Designing a minibinder against RNA 2',3'-cyclic phosphodiesterase

The target was RNA 2',3'-cyclic phosphodiesterase from Actinomycetes.

Target sequence: MRLFVAVVPPDEVLDELAEHIEPRREAGPEIRWTDRHQWHVTLAFLGVVPERRLDDLTEALADSAARRDHLVLRLAGAGTFPNPYAARVLWAGVEQLRGDLGKVASGIRAASNRAGATPDGTRFHPHVTLGRFHRPTEATRWIRTFDVLEGRAWTVTRLQLVESHLGEGRERRPRYETLAEIDLGARR

Starting minibinder sequence: DKDFNENFDPNLGYQLAQDAVADDDPNAKEIFEALRKQLKLAIEYEGSEEAKEVLKLLEKLIKEYQ

Predicted starting complex, target first:
Amino acid sequence: MRLFVAVVPPDEVLDELAEHIEPRREAGPEIRWTDRHQWHVTLAFLGVVPERRLDDLTEALADSAARRDHLVLRLAGAGTFPNPYAARVLWAGVEQLRGDLGKVASGIRAASNRAGATPDGTRFHPHVTLGRFHRPTEATRWIRTFDVLEGRAWTVTRLQLVESHLGEGRERRPRYETLAEIDLGARR
Amino acid sequence: DKDFNENFDPNLGYQLAQDAVADDDPNAKEIFEALRKQLKLAIEYEGSEEAKEVLKLLEKLIKEYQ
């Protein structure tokens, strides 16, 4: 199973993001724009995980998340991967208004590793992928276009454990299936 | 130096590779080759220990994807 752990923004945030992107779709034929239904903030990329580990993984993720407070986030600004001069990915930034998203992600990665789903070893760089360039592209104009993005705040109360089904979605895009909702810790 | 990008960040490059795998990017193979090249250049010109570690992760990611 190809898995990742994510935050999926609520519909009102996704609607607002769509309003920013829709006027620019025709101006960006060099961009394969990400479908609204695929917009997410990845916390941990788990890669291929054996199905037999899924129950232990889900329990470990729930235990980790239960110890963390709710977060308040907004989408803000833009950037590219790997750099603005030969960009492959255009993304929206994530601003943390309350809580520590980096510590939530670190806890999720550690819990996944203990459950035998070895996470990546890279630094945490929270973002929402807006689109992918068909070839390396000088993209500073796109960064300027979306750098003014300042989205509404939302409270994150749950994380999603997601399976990526390669090539099964619309236009041969991945089909994402939420396998579990993982609650961030409630106060008692 | 002629192909070396001094602004290359191995972690952002690896994030690109992971996103390409997650989304089944039709350009994934080209992305992996470009990243491998930049990582090897960072090792050669800067002795980057971070690039060495990321290159190991990238090779594992590619093997598991294919």

All structures here are computed models, and the binding outcomes are predictions drawn from them, not measurements.

The first variant mutated binder tyrosine 14 to lysine in helix 1 and glutamate 50 to arginine in helix 3. The starting design had no reliable pose from which to read contacts. The pair was predicted to be neutral, so the start remained the reference, the design to beat. Lys14 formed a salt bridge with target Asp120 and hydrogen-bonded to Thr122, while Arg50 found no lasting partner.

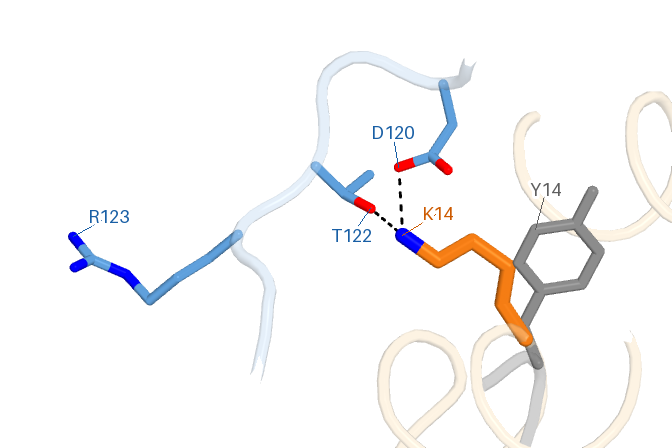
Tyrosine 14 to lysine near target Asp120, Thr122 and Arg123, with the old side chain gray, the new one orange and target residues blue. These views use one predicted model apiece and draw its polar contacts as dashes; only those that persist from model to model count as bonds in the text.

Next, binder glutamine 15 went to isoleucine and glutamine 18 to methionine, both in helix 1 of the same uncertainly placed design. Predicted affinity increased, making this the reference. Ile15 packed against target Phe81 and His125, and Met18 against Phe45. Nonpolar contact with these rings may have helped settle the helix.

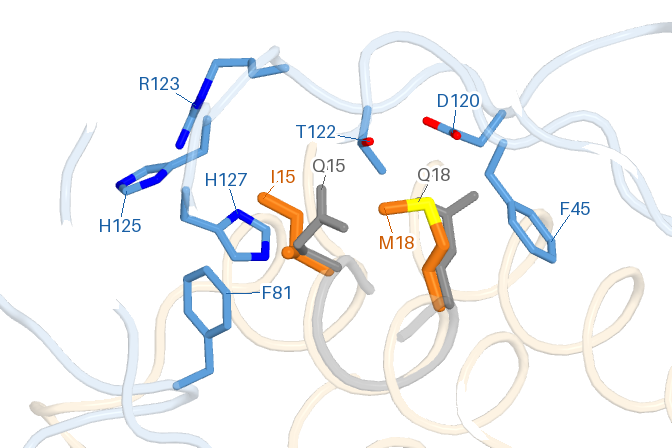
Glutamine 15 to isoleucine and glutamine 18 to methionine, with target Phe45, Phe81 and His125.

Binder asparagine 27 to leucine, isoleucine 31 to alanine and tyrosine 65 to glutamine followed. Asn27, in a loop, had hydrogen-bonded to the backbone of target His134, Ile31 in helix 2 had rested on Arg88, and Tyr65 in helix 3 had grazed Arg2 and Leu166. The combination was predicted to be strongly deleterious and left no dependable pose. Shrinking Ile31 or Tyr65 may have removed supporting packing.

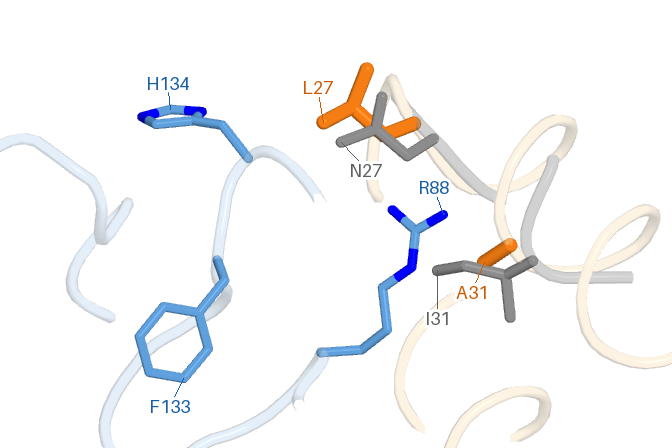
Asparagine 27 to leucine and isoleucine 31 to alanine, with target Arg88, Phe133 and His134.

Another variant mutated binder methionine 18 to glutamine, alanine 22 to glutamine and again asparagine 27 to leucine. Met18 had lain on target Phe45, Asn27 had bonded to His134, and Ala22 in helix 1 had only brushed Phe45 and its surroundings. It outperformed in silico and became the reference. Gln18 kept Phe45 and added a hydrogen bond to target Asp120, while Leu27 packed on His134. Gln22 reached target Phe4 and Phe45, hydrogen-bonded to His40 and Thr42, and made a backbone-mediated bond with Tyr176. Glutamine plausibly suited a site mixing aromatic and polar groups.

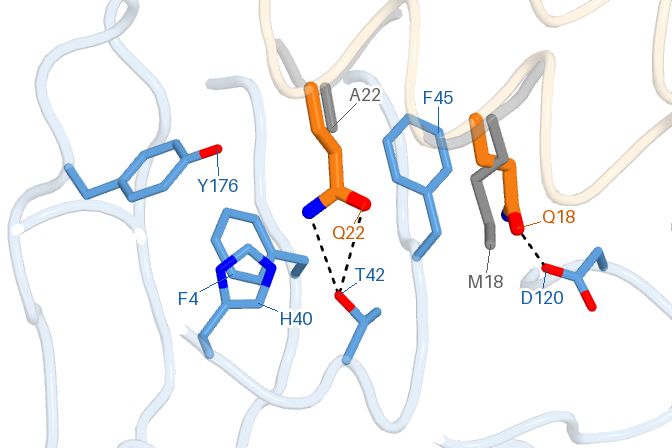
Alanine 22 to glutamine and methionine 18 to glutamine, with target Phe4, His40, Thr42, Phe45 and Asp120.

In helix 1, binder leucine 16 was then mutated to glutamate and aspartate 19 to serine. Leu16 had contacted target Phe81, Pro82, Arg88 and Val89, and Asp19 had hydrogen-bonded with His127, Thr129 and Arg132. Predicted affinity was about unchanged, and the reference stayed. Glu16 formed a salt bridge with target Arg88, perhaps offsetting lost packing on Phe81 and Val89, while Ser19 bonded only to Arg132.

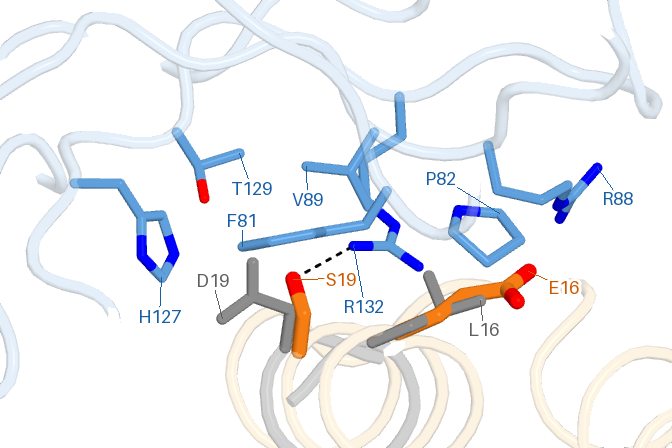
Leucine 16 to glutamate and aspartate 19 to serine, with target Phe81, Arg88, His127 and Arg132.

Binder glutamine 22 to alanine came with aspartate 24 to asparagine and leucine 57 to isoleucine. Gln22 had engaged the site around target His40, Asp24 in the loop had packed on Leu166 and Pro174, and Leu57 in helix 3 on Asp120. These mutations were predicted to impair binding and were dropped. Ala22 made only glancing contacts, Asn24 traded target Pro174 for a bond to the Arg172 backbone, and Ile57 skimmed Asp120. Losing the Gln22 network was a likely cause, though not an isolated one.

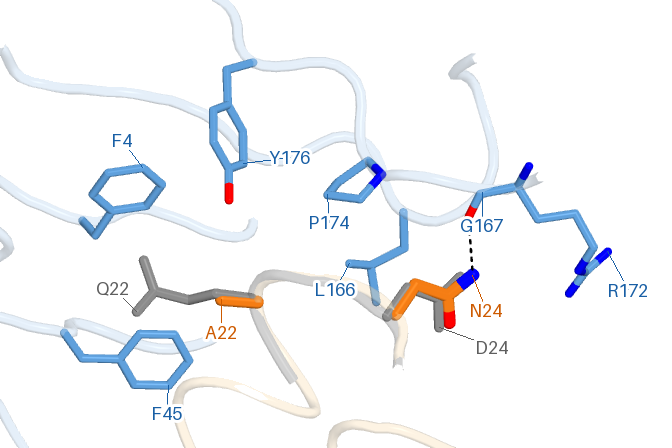
Glutamine 22 to alanine and aspartate 24 to asparagine, with target Phe4, Phe45, Leu166 and Arg172.

The next variant mutated binder asparagine 11 to glutamate, glutamine 18 to phenylalanine and tyrosine 65 to aspartate. Asn11 in helix 1 had bonded to the backbone of target Arg123, Gln18 had met Phe45 and Asp120, and Tyr65 had touched Arg2 and Leu166. Predicted affinity fell sharply, and the pose became uncertain. A rigid ring may not fit where flexible glutamine and methionine did, although Tyr65 had also been replaced in the earlier collapse.

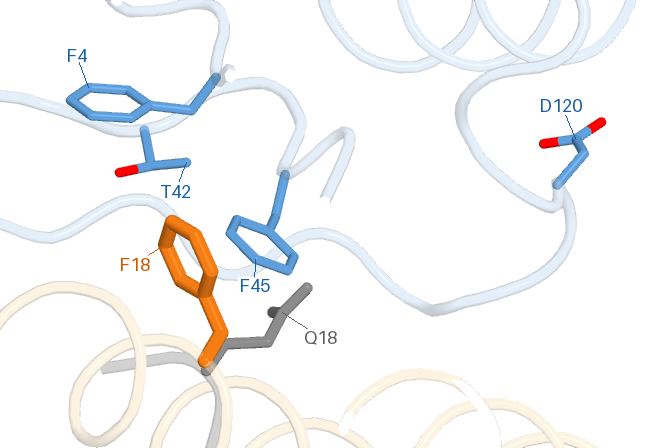
Glutamine 18 to phenylalanine, with target Phe4, Thr42, Phe45 and Asp120.

Binder aspartate 25 to phenylalanine, leucine 57 to glutamine and glutamate 64 to serine were tried together. Asp25 in the loop had formed a salt bridge with target Arg132, Leu57 had contacted Asp120, and Glu64 in helix 3 had met Arg2 and Val48. The variant underperformed in silico. Phe25 had no steady partner, Gln57 and Ser64 hardly reached the target, and binder Asp24 lost its packing. Removing the charge opposite target Arg132 may have unsettled the loop.

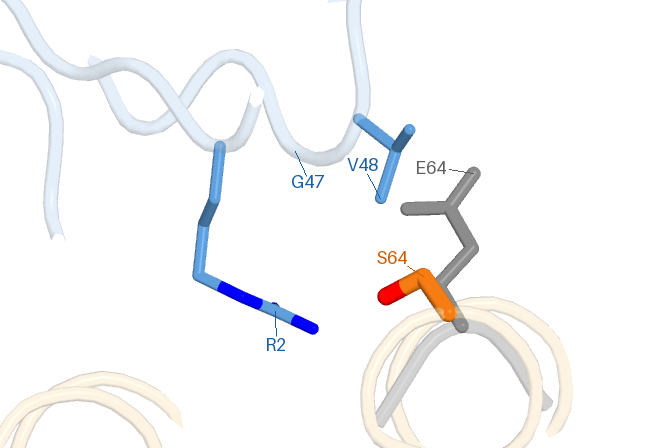
Glutamate 64 to serine, with target Arg2, Gly47 and Val48.

Binder lysine 29 to asparagine, in helix 2, was paired with leucine 57 to isoleucine. Lys29 had made no persistent target contact, while Leu57 had rested on target Asp120. The pair was predicted to be beneficial and was carried forward. Asn29 stayed off the target and Ile57 only grazed Asp120 and Thr122, so the contacts did not explain the gain.

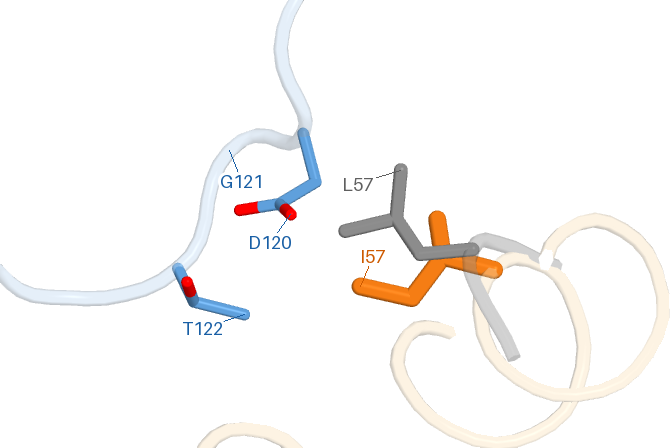
Leucine 57 to isoleucine, with target Asp120, Gly121 and Thr122.

Binder aspartate 23 to asparagine was tested alone. In helix 1, Asp23 had hydrogen-bonded to target Gln38 and formed a salt bridge with Arg132. Predicted affinity decreased. Asn23 bonded to target Arg132 and Tyr176 instead, while binder Tyr14 lost its hydrogen bond to Asp120, and binder Asp19 its bonds with His127 and Arg132. The amide's new bonds may have come at its neighbors' expense.

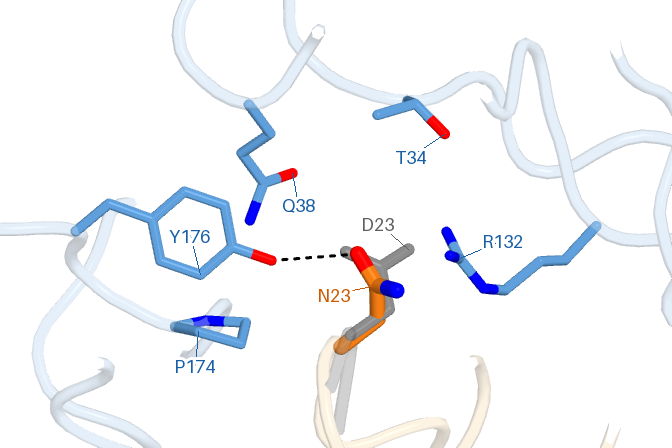
Aspartate 23 to asparagine, with target Gln38, Arg132 and Tyr176.

Binder aspartate 23 to alanine altered the same partner of target Gln38 and Arg132. It was predicted to improve binding and became the reference. Ala23 simply packed on Arg132, and binder Asp25 gained a salt bridge with target Arg32. Charge at position 23 was thus dispensable, and a small side chain perhaps let the following loop sit better. The Tyr14 bond, and that from Asp19 to target His127, vanished here too, so their loss alone could not explain the asparagine result.

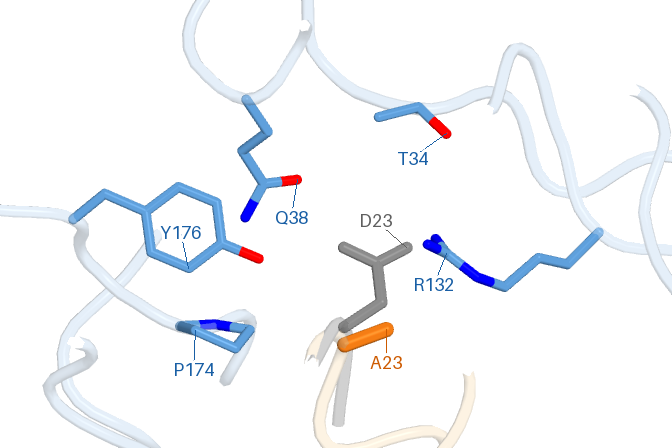
Aspartate 23 to alanine, with target Gln38, Arg132 and Pro174.

Then came binder isoleucine 15 to glutamine, leucine 16 to isoleucine and glutamine 38 to phenylalanine. Ile15 had touched target Phe81 and His125, and Leu16 had touched Phe81, Pro82 and Arg88. The binder's Gln38, in helix 2, had lacked a stable contact. This variant outperformed in silico and was kept. Gln15 packed on target Phe124 and His125 and bonded to the His125 backbone, Ile16 met Phe81 and Val89, and Phe38 covered Pro82. Binder Phe8 also reached Pro82, and Leu12 shifted onto target Trp91 and His127. Fuller coverage of this nonpolar patch probably helped, though no single mutation could be credited.

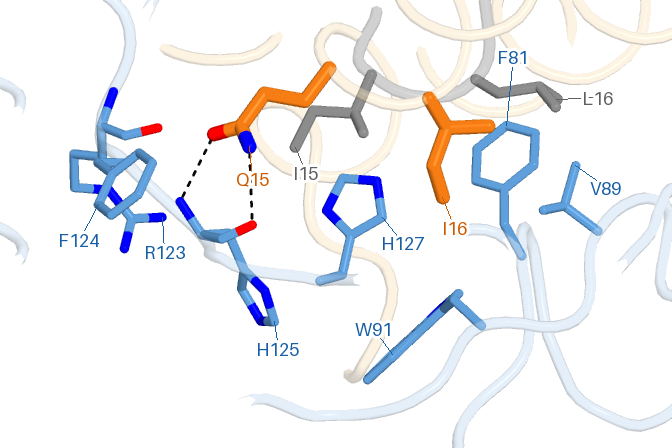
Isoleucine 15 to glutamine and leucine 16 to isoleucine, with target Phe81, Val89, Phe124 and His125.

Binder alanine 42 to glutamine, in helix 2, accompanied glutamine 66 to asparagine at the C-terminus. Neither old residue had consistently touched the target. The pair was predicted to impair binding severely. The new residues also stayed clear, but binder Leu12 left target Trp91 and His127 for Phe81 and Pro82, and Gln15 lost Phe124. The effect was presumably indirect, perhaps through altered helix packing.

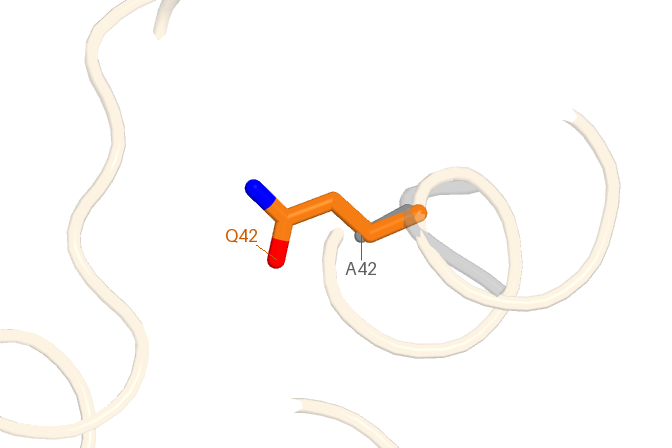
Alanine 42 to glutamine, with the old binder laid onto the new pose and no target residue close enough to draw.

Binder lysine 2 to proline, tyrosine 14 to methionine and glutamate 49 to lysine came next. Only Tyr14 had engaged the target, at Asp120 and Thr122. The set was predicted to be neutral and was not adopted. Met14 retained only Thr122, while Pro2 and Lys49 found no partners. As with lysine earlier, position 14 appeared tolerant.

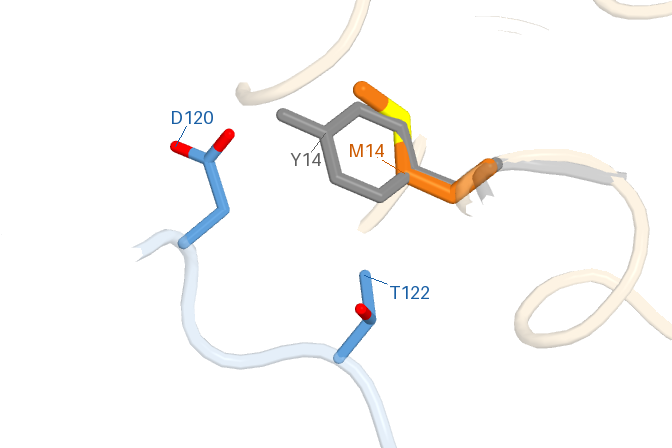
Tyrosine 14 to methionine, with target Asp120 and Thr122.

Binder aspartate 9 to asparagine was combined with glutamate 30 to phenylalanine. Asp9, just before helix 1, had formed a salt bridge with target Arg123, and Glu30 in helix 2 had packed on Arg88. Predicted affinity decreased greatly. Asn9 lost its contact, while Phe30 still lay against Arg88. Both mutations removed a negative charge beside a target arginine, which probably weakened electrostatic attraction.

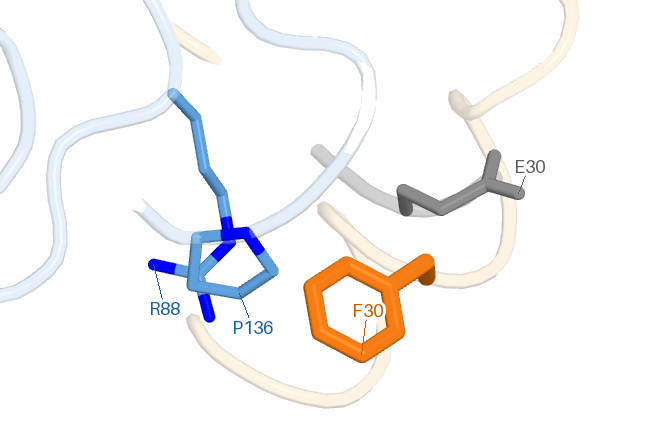
Glutamate 30 to phenylalanine, with target Arg88 and Pro136.

The best design was the variant that introduced binder Ile16 and Phe38. It far outperformed the start in silico and had a confidently modeled interface.

Final sequence: DKDFNENFDPNLGYQIAQDAVQADDPLANEIFEALRKFLKLAIEYEGSEEAKEVLKILEKLIKEYQ

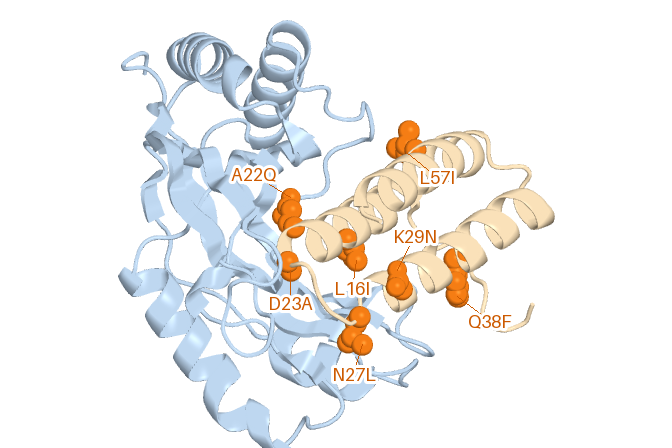
The final complex, with the target pale blue, the binder pale orange and side chains differing from the start as orange spheres.

For this target, the predictions favor an interface carried by helix 1 and its flanking loops. Binder positions 8, 12, 16, 31, 35 and 38 suit hydrophobic side chains covering target Phe81, Pro82, Val89 and Trp91, while Val21 and Leu61 cover Phe45. Glutamine suits binder positions 15, 18 and especially 22, where it can both pack on rings and hydrogen-bond to target His40 and Thr42. Alanine is preferred at binder position 23. Acidic residues are favored opposite the target's arginines: binder Asp9 and Glu50 at Arg123, Asp24 at Arg172, Asp25 at Arg32 and Arg132, and Glu30 at Arg88.

The predictions argue against asparagine at binder position 23. Less certainly, because these mutations came in groups, they disfavor neutralizing binder Asp9, Asp25 or Glu30, shrinking Gln22 or Ile31, placing a ring at 18, replacing Tyr65, or enlarging Ala42, even though it lies away from the target.